The target is dehydrogenase/reductase SDR family member 7-like, a protein from stony corals (Scleractinia), and the sequence used here may be a single domain of it. The site lay toward its N-terminal end, on a largely helical surface with adjoining loops. The binder was a 70-residue helical minibinder. All structures and binding effects described here were computed, and none was measured.

Target sequence: MKNLLKMSSSILERLIFLVNNGGRSQRSLVKKTSLEVDKALINLNLIGTISLTKAVLPHMIERLYGQIVIVSSVLGKFGWPYGAAYCASKHALQGYFDSARIELTQHNIQVQTVLPGPVKSNITRHAFTEDVNVQFKETSNYQEIQARKMPTERCAKLMLVGMANNLDELWISENPMLLMTYANQYFPTVFRWFSNEFLLERITKLYMKEN

Starting binder: GLSEEEILIHIAMFMMQAAMQREMGTLDPEVQEVKDEIAEFFRENPDDLEDADKFAREMGVKDFKKILNQ

Backbone model:
């Protein structure tokens, strides 16, 4: 393994981001989403992450050292229209790995949950819609909207900083999503009222512009 | 940074994820792109490939070389 440490930091950062965020997003209303899509999102985002973790866990326990980094989302903290199963899967990651952290501390294994906001990636391009075989279609505005998101490399670098500092939970987002996450955390009743009253119309308009 | 072992763990987990995505028919093109770049690295460093394959087998990844070359 003499040359492994010489691997490009760009490759390593992208690899780490993809491993720890190996799921799909969603863009479909609850009333239009097939149960098959709901199951697929749970399987890909939640069960897939648990399966990968279970594969490495015996090795880490034997060594009495390890670090498990889970990419959830800011949508692991609150709901979002068109994303019910996605939000459910990301909330479940929070619960599952908060429980795992408690159990694994005795083995000197650290568990970090990273909650990114919007990041430039293919996750929206390959989002599930109403049925498993119906894919999101890009519009002329897609590239402009992607340009407003945090670069993947920056998100990966911040994840690596959190890993080096052994943070239990790390929020990586730009505004306005970061502000919404804080609002949900500290003013949940007001934030829920705002979301219930205004968020659907605003997000529907935003998604109409993308399409 | 990451130690050699931490890098190998992430590579093994990445290969398992790529194999899972292929099995489910949901293979992300960006995952394939990074896999191809890792394959090129190991083509240039065959001793590192043999060590990575041994490490992956110890973690339960039996088909590391096969997955890498897909």
């Amino acid at each position: 393994m003499k040359n492994l440490l010489k691997m490009s930091s760009s490759i390593l950062e992208r690899l780490i981001f993809l491993v720890n965020n190996g799921g799909r997003s969603q863009r479909s209303l609850v009333k239009k989403t097939s149960l098959e899509v709901d199951k697929a999102l749970i399987n890909l985002n939640l069960i897939g992450t648990i399966s990968l973790t279970k594969a490495v866990l015996p090795h880490m326990i034997e060594r009495l050292y390890g670090q498990i980094v889970i990419v959830s989302s800011v949508l692991g903290k609150f709901g979002w229209p068109y994303g019910a199963a996605y939000c459910a899967s990301k909330h479940a990651l929070q619960g599952y790995f908060d429980s795992a952290r408690i159990e694994l501390t005795q083995h000197n294994i650290q568990v970090q949950t990273v909650l990114p906001g919007p990041v430039k990636s293919n996750i929206t391009r390959h989002a599930f819609t109403e049925d498993v075989n119906v894919q999101f279609k890009e519009t002329s505005n897609y590239q402009e909207i992607q340009a407003r998101k945090m670069p993947t490399e920056r998100c990966a670098k911040l994840m690596l900083v959190g890993m080096a500092n052994n943070l239990d939970e790390l929020w990586i987002s730009e505004n306005p999503m970061l502000l919404m996450t804080y609002a949900n955390q500290y003013f949940p009743t007001v934030f829920r009222w705002f979301s219930n009253e205004f968020l659907l119309e605003r997000i529907t308009k935003l998604y109409m512009k993308e399409n | 940074g990451l130690s050699e072992e931490e890098i190998l763990i992430h590579i093994a987990m990445f290969m398992m994820q790529a194999a899972m995505q292929r099995e489910m028919g949901t293979l992300d093109p960006e995952v394939q792109e990074v896999k191809d770049e890792i394959a090129e690295f190991f083509r240039e460093n065959p001793d590192d490939l043999e060590d990575a394959d041994k490490f992956a087998r110890e973690m339960g990844v039996k088909d590391f070389k096969k997955i890498l070359n897909q």

Each variant was built on, and compared with, the best design so far, called the parent. Substitutions always refer to the binder. The starting design could not be placed reliably on the target, so its residues had no assignable contacts.

## Variant 1: E33R/F55V

E33R reversed a charge on the binder's second helix, and F55V shrank an aromatic residue on its third. The pair came out about level with the parent in the prediction and was not kept. Binder R33 sat near target R14, bringing like charges together, while V55 found no consistent partner. Neither offered an evident new attraction.

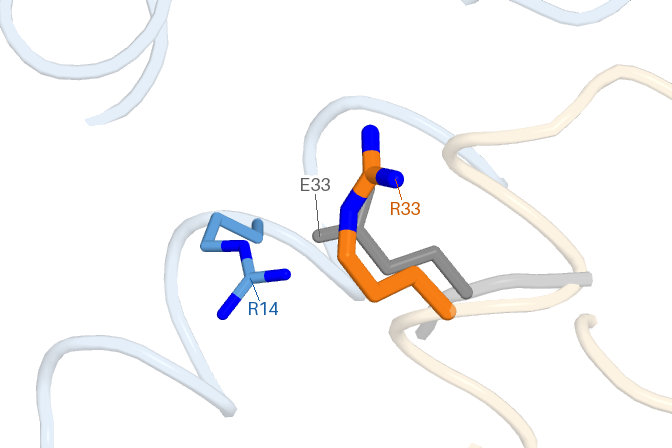
Binder substitution E33R beside target R14, with the old side chain gray, the new one orange and target residues blue, as in all the close-ups. Only one of the repeated predictions is pictured each time, with dashes for its possible hydrogen bonds; a bond that most other predictions lack is treated as absent in the text.

## Variant 2: Q17Y/E37W/F55L

Q17Y and E37W replaced polar residues on the first and second helices with large aromatics, while F55L removed a ring from the third. In the prediction, this variant came out behind. Its placement remained uncertain, so the added aromatic surface had not settled the binder onto a site.

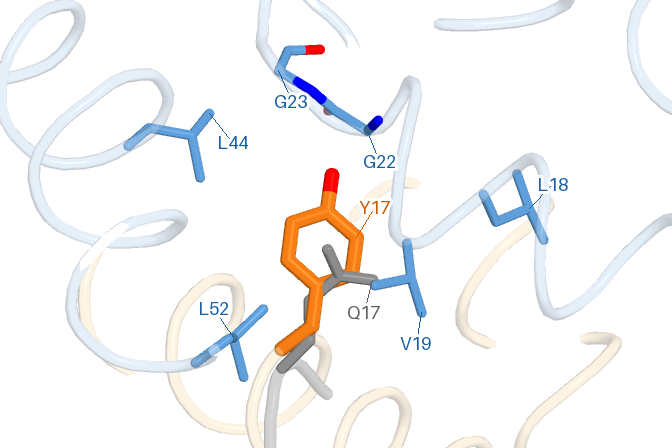
Binder Q17Y with target L18, V19, G22, G23, L44 and L52.

## Variant 3: E5I/I11E/V31I/E33K

On the first helix, E5I and I11E in effect moved an acid along the chain. On the second, V31I added a little bulk and E33K reversed a charge. The combination came out behind the parent, again without a trustworthy predicted pose, and there were no contacts to explain why.

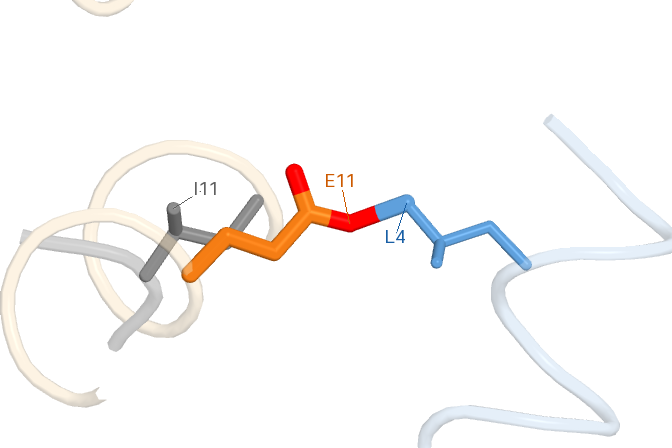
Binder I11E near target L4, with the old binder superposed on the new pose.

## Variant 4: V34R

V34R alone put a long, positive side chain in place of a small hydrophobic one on the second helix. The prediction put it behind. No dependable binding mode emerged, but the single change suggested that arginine suited this position less well than valine.

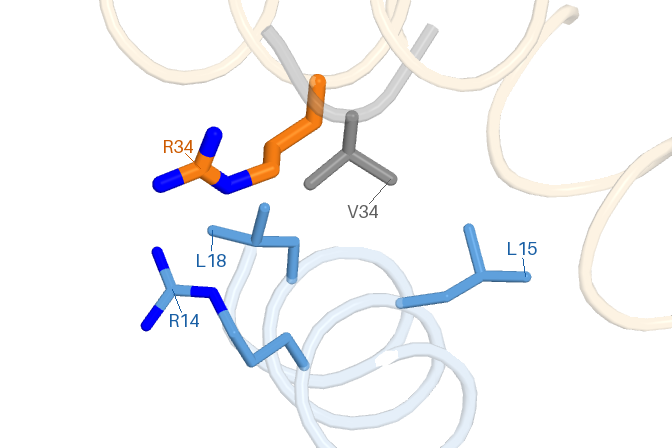
Binder V34R with target R14, L15 and L18.

## Variant 5: I11T/Q17L/V34I/E37S

I11T and Q17L shifted hydrophobic character along the first helix, while V34I enlarged one side chain on the second and E37S removed an acid. This set came out behind in the prediction. With the binder's position still unresolved, no one substitution could be blamed.

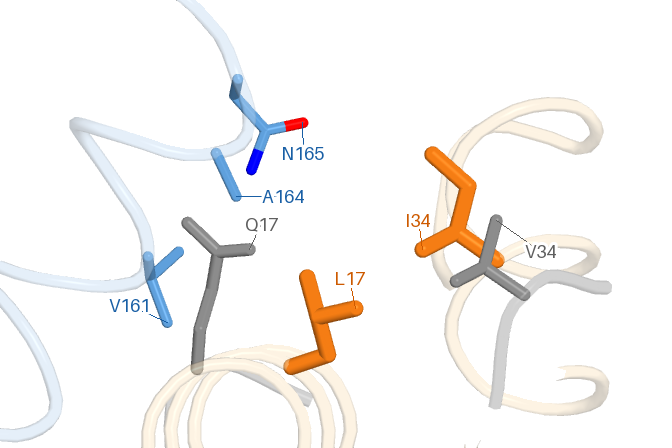
Binder V34I and Q17L with target V161, A164 and N165, the old binder overlaid on the new pose.

## Variant 6: M13Y/E37W

M13Y exchanged a flexible methionine on the first helix for a rigid ring, and E37W put tryptophan on the second. The parent stayed ahead in the prediction. The variant had no convincing pose, and although both designs containing E37W had fallen behind, neither tested it alone.

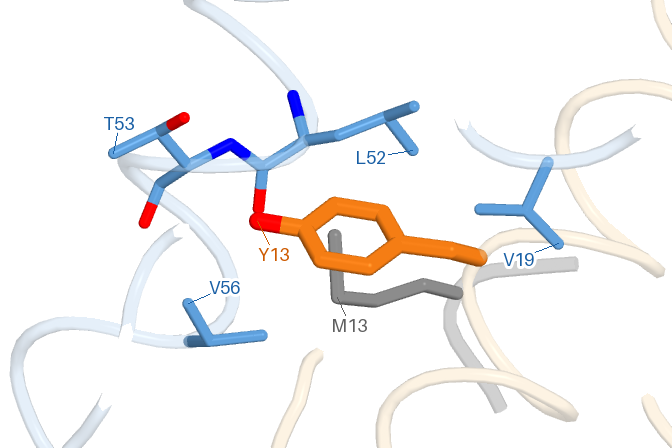
Binder M13Y with target V19, L52, T53 and V56.

## Variant 7: F55R

F55R turned the third helix's phenylalanine into a charged residue. It came out behind in the prediction and could not be placed with confidence. Arginine may have disturbed the packing between the binder's own helices, though that was only a guess.

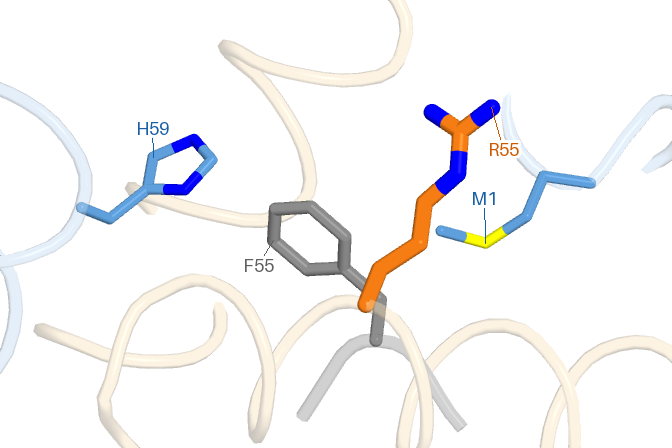
Binder F55R with target M1 and H59.

## Variant 8: H10Y/F14L

H10Y and F14L changed residues one turn apart on the first helix, neither of which had a defined contact yet. This variant came out ahead in the prediction and became the parent.

The binder now had a credible pose. Its Y10 lay against target L15, I16, V19 and M163, and its L14 against target L15 and V19. Tyrosine offers a broader hydrophobic face than histidine, and leucine may have fitted alongside it more easily than phenylalanine. Together they plausibly formed an anchor on this aliphatic patch, though their contributions could not be separated.

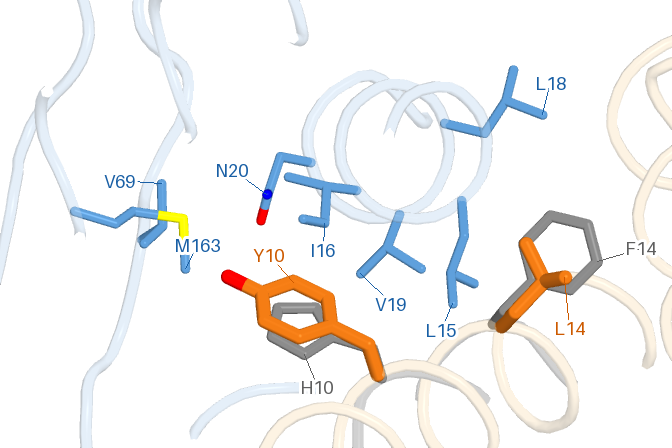
Binder H10Y and F14L with target L15, I16, L18, V19, N20, V69 and M163.

## Variant 9: L8R/Q17D

L8R and Q17D both added charge to the first helix. Binder L8 had rested on target L4, and Q17 had hydrogen-bonded to the backbone of target L18. The prediction placed the pair ahead, and both were carried forward.

The pose shifted. Binder R8 still touched target L4, presumably through its aliphatic stem, despite the like charge of target K2 nearby, and D17 met target L44. Binder E4, E5 and I9 gained packing on target L4, A55 and S51, respectively. Binder E5 gave up its hydrogen bond to target H59 and its salt bridge with target R63, and binder M13 left target V56. The benefit may have come from reseating the helix as a whole.

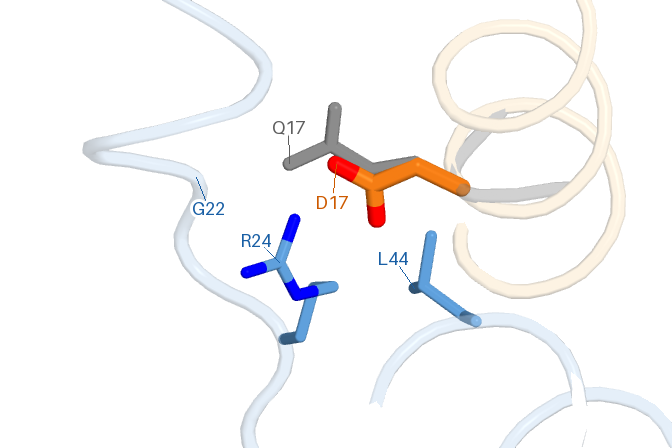
Binder Q17D with target G22, R24 and L44, the old binder superposed on the new pose.

## Variant 10: L14V/E30R

L14V shortened a residue that contacted target L15, L18 and V19, and E30R reversed the charge of one lying against target L18. The variant came out far behind in the prediction, and the defined pose was lost. Valine may have been too short to fill the hydrophobic patch, while arginine may have been repelled by target R14 in the same region. Either could have been responsible.

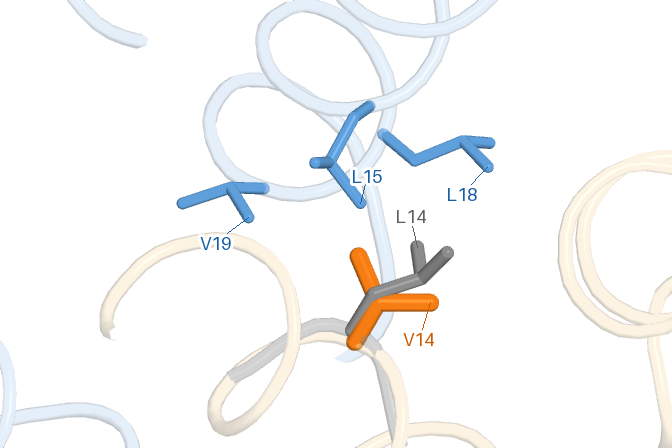
Binder L14V with target L15, L18 and V19.

## Variant 11: E4V/M16Q/D63N

E4V replaced an acid lying on target L4 and L5, M16Q a methionine touching target N43, and D63N a loop residue with no regular contact. Together they came out ahead in the prediction, giving a new parent.

Binder V4 packed against target K2 and L5, while Q16 touched target A40 and hydrogen-bonded to target N43. N63 still had no steady partner. Binder M20 reached target A40 and binder F42 reached target L4, whereas binder D47 and D48 lost their hold on the target's N-terminus. Valine beside a leucine and an amide facing an amide were both sensible matches, but neither was tested separately.

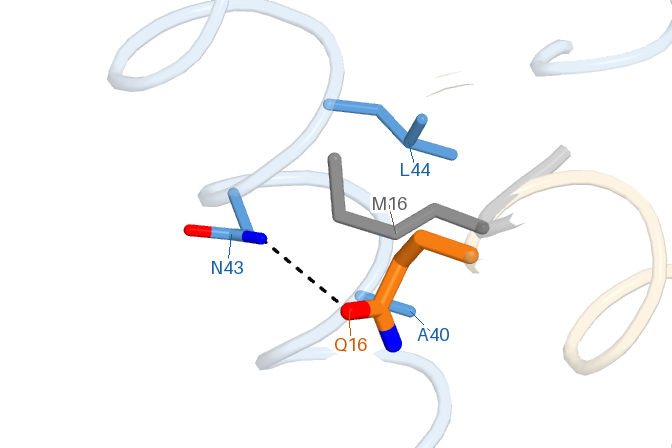
Binder M16Q with target A40, N43 and L44.

## Variant 12: V31T/V61I

V31T added a hydroxyl where the binder touched target L18, and V61I enlarged a loop residue that only grazed target N43. Predicted binding came out far behind the parent's, with no reliable pose left. A polar group against leucine could have cost something, but the contacts did not explain so large a fall from such modest changes.

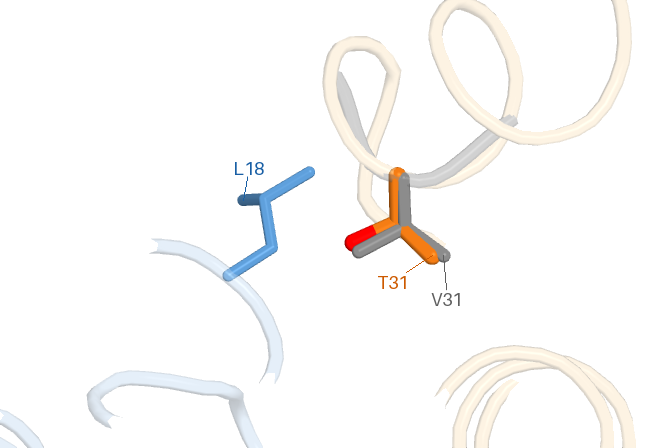
Binder V31T beside target L18, with the variant overlaid on the parent's pose.

## Variant 13: E37G/M59D

E37G removed a side chain that lay on target I11 and formed a salt bridge with target R14. M59D put an acid where methionine had brushed target N43, I47, G48 and S51. The prediction left this variant far behind, without a secure placement. Glycine could make neither of the glutamate's contacts and tends to loosen helices, while aspartate was probably a poor neighbour for a mostly uncharged surface. The two effects could not be told apart.

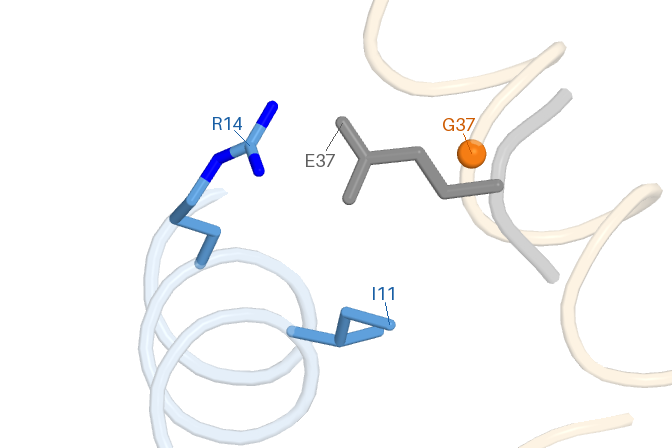
Binder E37G with target I11 and R14, the variant superposed on the parent's pose.

## Variant 14: A18V/A19T/V31T/E33A

A18V and A19T enlarged first-helix alanines that had no lasting target contact. V31T again altered the residue on target L18, and E33A removed a salt bridge with target R14. This combination came out ahead in the prediction, and all four were kept.

Binder T19 now packed on target A40 and V18 remained without a partner, while T31 and A33 only skimmed target L18 and R14, respectively. Binder E30 took up a salt bridge with target R14, which may have compensated for losing E33, and binder M24 reached target S28. Contacts of binder E6, I7 and M20 with target V56, L5 and A40, respectively, dropped out. V31T was evidently tolerable here, so it could not simply be blamed for variant 12.

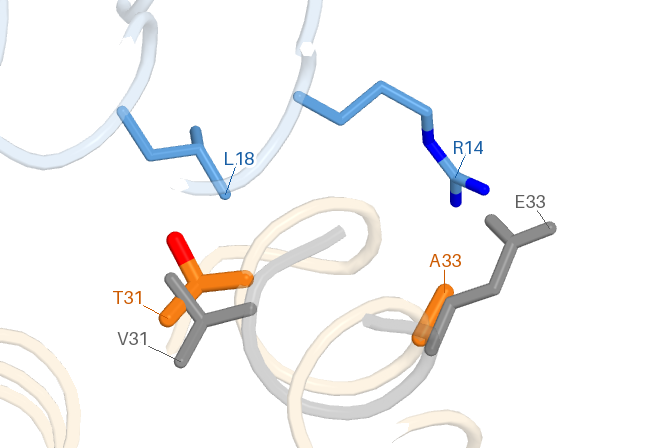
Binder V31T and E33A with target R14 and L18.

## Variant 15: E5R/Q16M/M24Q

All three substitutions lay on the first helix. E5R changed a residue touching target A55, Q16M restored methionine against target A40 and N43, and M24Q altered the contact with target Q26 and S28. In the prediction they came out far behind.

Binder M16 kept its packing and added target L44, but R5 made only glancing contact with target S51 and A55, as did Q24 with target S25, Q26 and R27. Binder L14 also lost target V19, and binder T19 lost target A40. Weakening both ends may have loosened the whole helix.

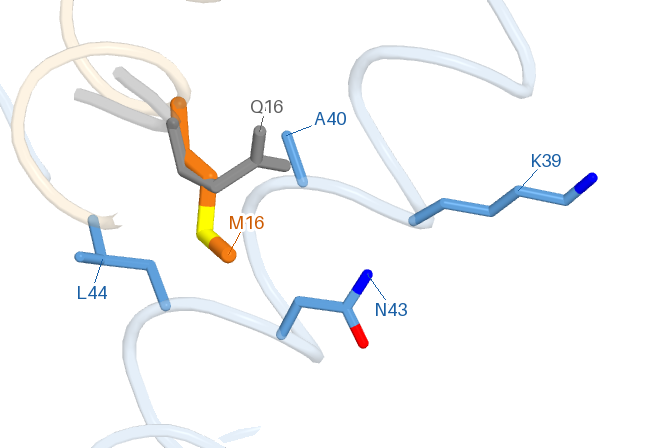
Binder Q16M with target K39, A40, N43 and L44.

## Variant 16: F55V

F55V returned on its own, at a third-helix position with no persistent target contact. It came out ahead in the prediction and joined the parent.

Binder V55 did not engage the target either, and binder I38 lost its contact with target L15, so the interface did not explain the gain. A smaller hydrophobic residue may have let the binder's helices settle better. In variant 1, the different background or the accompanying E33R could have hidden such a benefit.

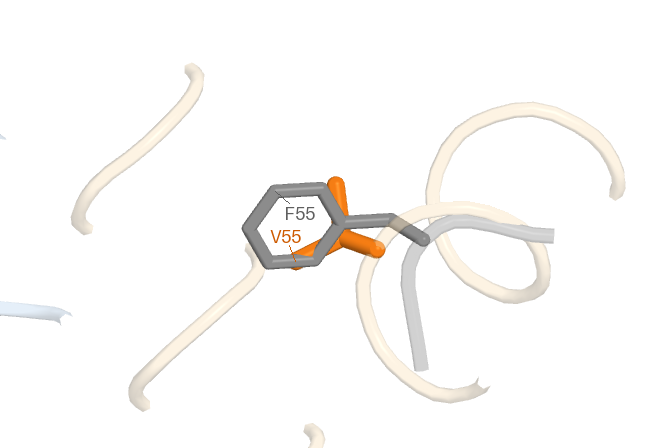
Binder F55V, with no target residue close enough to draw.

## Variant 17: R8K/F41L

R8K kept the positive charge at a position touching target L4, and F41L trimmed a ring lying on target N3, L4 and M7. The prediction had the variant roughly even with the parent, which was retained.

Binder K8 touched target M1 as well as L4, while L41 held only target M7. Binder L2, V4 and E23 gained contacts with target L12, M1 and S34, respectively, and binder I7 lost target L4 and L12. The gains and losses seemed to cancel.

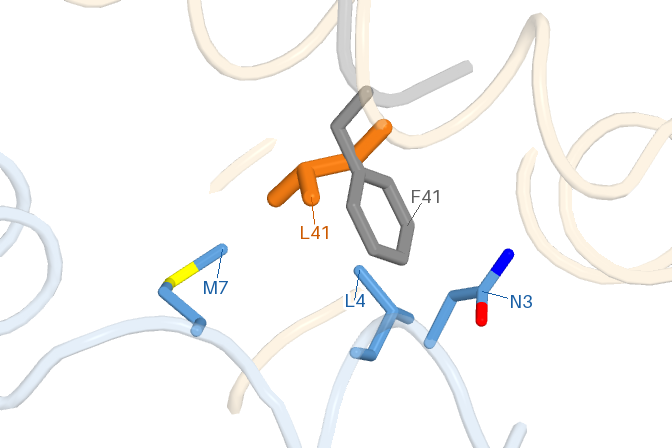
Binder F41L with target N3, L4 and M7.

## Variant 18: R8K/F41L/V61I

R8K and F41L again replaced the residues on target L4 and on target N3, L4 and M7, now joined by V61I at the edge of target N43. This came out neither ahead nor behind in the prediction, and the parent stood.

Binder K8 and L41 behaved as before, and I61 packed more fully on target N43. Binder V4 and D48 reached target M1, with D48 hydrogen-bonding to its backbone, while binder I7 lost target L4. V61I thus appeared neutral here, leaving the collapse of variant 12 unexplained by either of its substitutions alone.

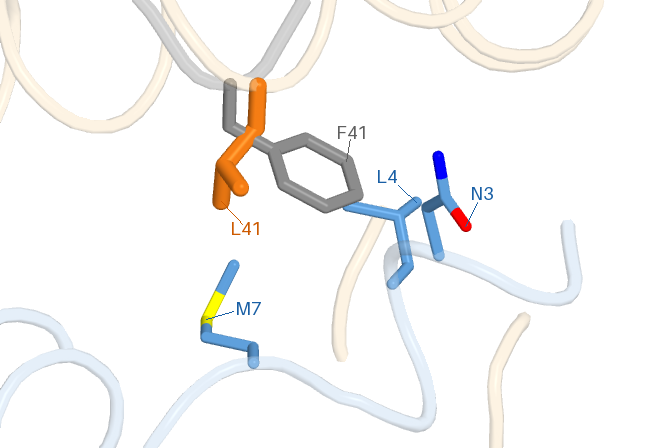
Binder F41L in this triple variant, with target N3, L4 and M7.

## What the target favors

The best design was variant 16, which carried E4V/L8R/H10Y/F14L/M16Q/Q17D/A18V/A19T/V31T/E33A/F55V/D63N. It came out far ahead of the start in the prediction, with a confidently modelled interface.

Final binder: GLSVEEIRIYIAMLMQDVTMQREMGTLDPETQAVKDEIAEFFRENPDDLEDADKVAREMGVKNFKKILNQ

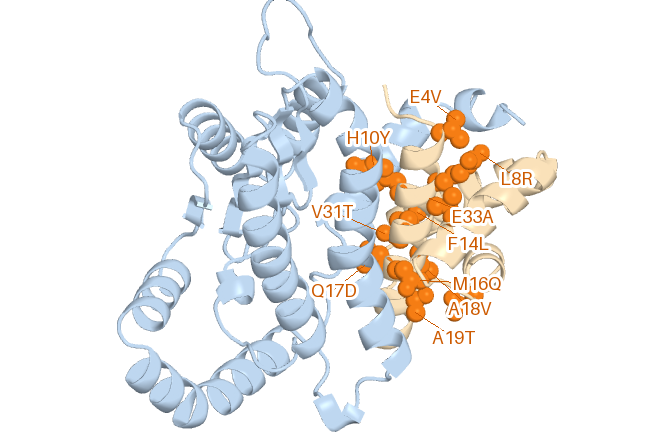
The final complex, with the target pale blue, the binder pale orange and side chains that differ from the start shown as orange spheres.

The predictions favored a hydrophobic centre on the binder's first helix: an aromatic Y10, a full-length aliphatic L14 and a flexible M13, together covering target L15, I16, L18, V19, L44, G48 and L52. Binder V4, I7, the stem of R8, F41 and F42 covered the region around target L4 and L5, where lysine at binder position 8 and leucine at 41 were tolerated together.

Further along, the favored design used small or polar side chains. Binder Q16 hydrogen-bonded to target N43, D17 to the backbone of target G23, and T19 lay on target E36 and A40. Binder M20 and M24 extended the packing onto the target loop from G23 to S28. On the second helix, hydrophobic V34 rested on target R14, L15 and L18, flanked by the acids E30 and E37, both paired with target R14. Away from the interface, valine was preferred at binder position 55.

The predictions argued against arginine at binder positions 34 and 55. Less certainly, since these changes came in groups, they disfavored shortening binder L14, placing positive charge near target R14, removing the acid at binder position 37, putting an acid at 59, and disturbing the first helix's end contacts at 5 and 24.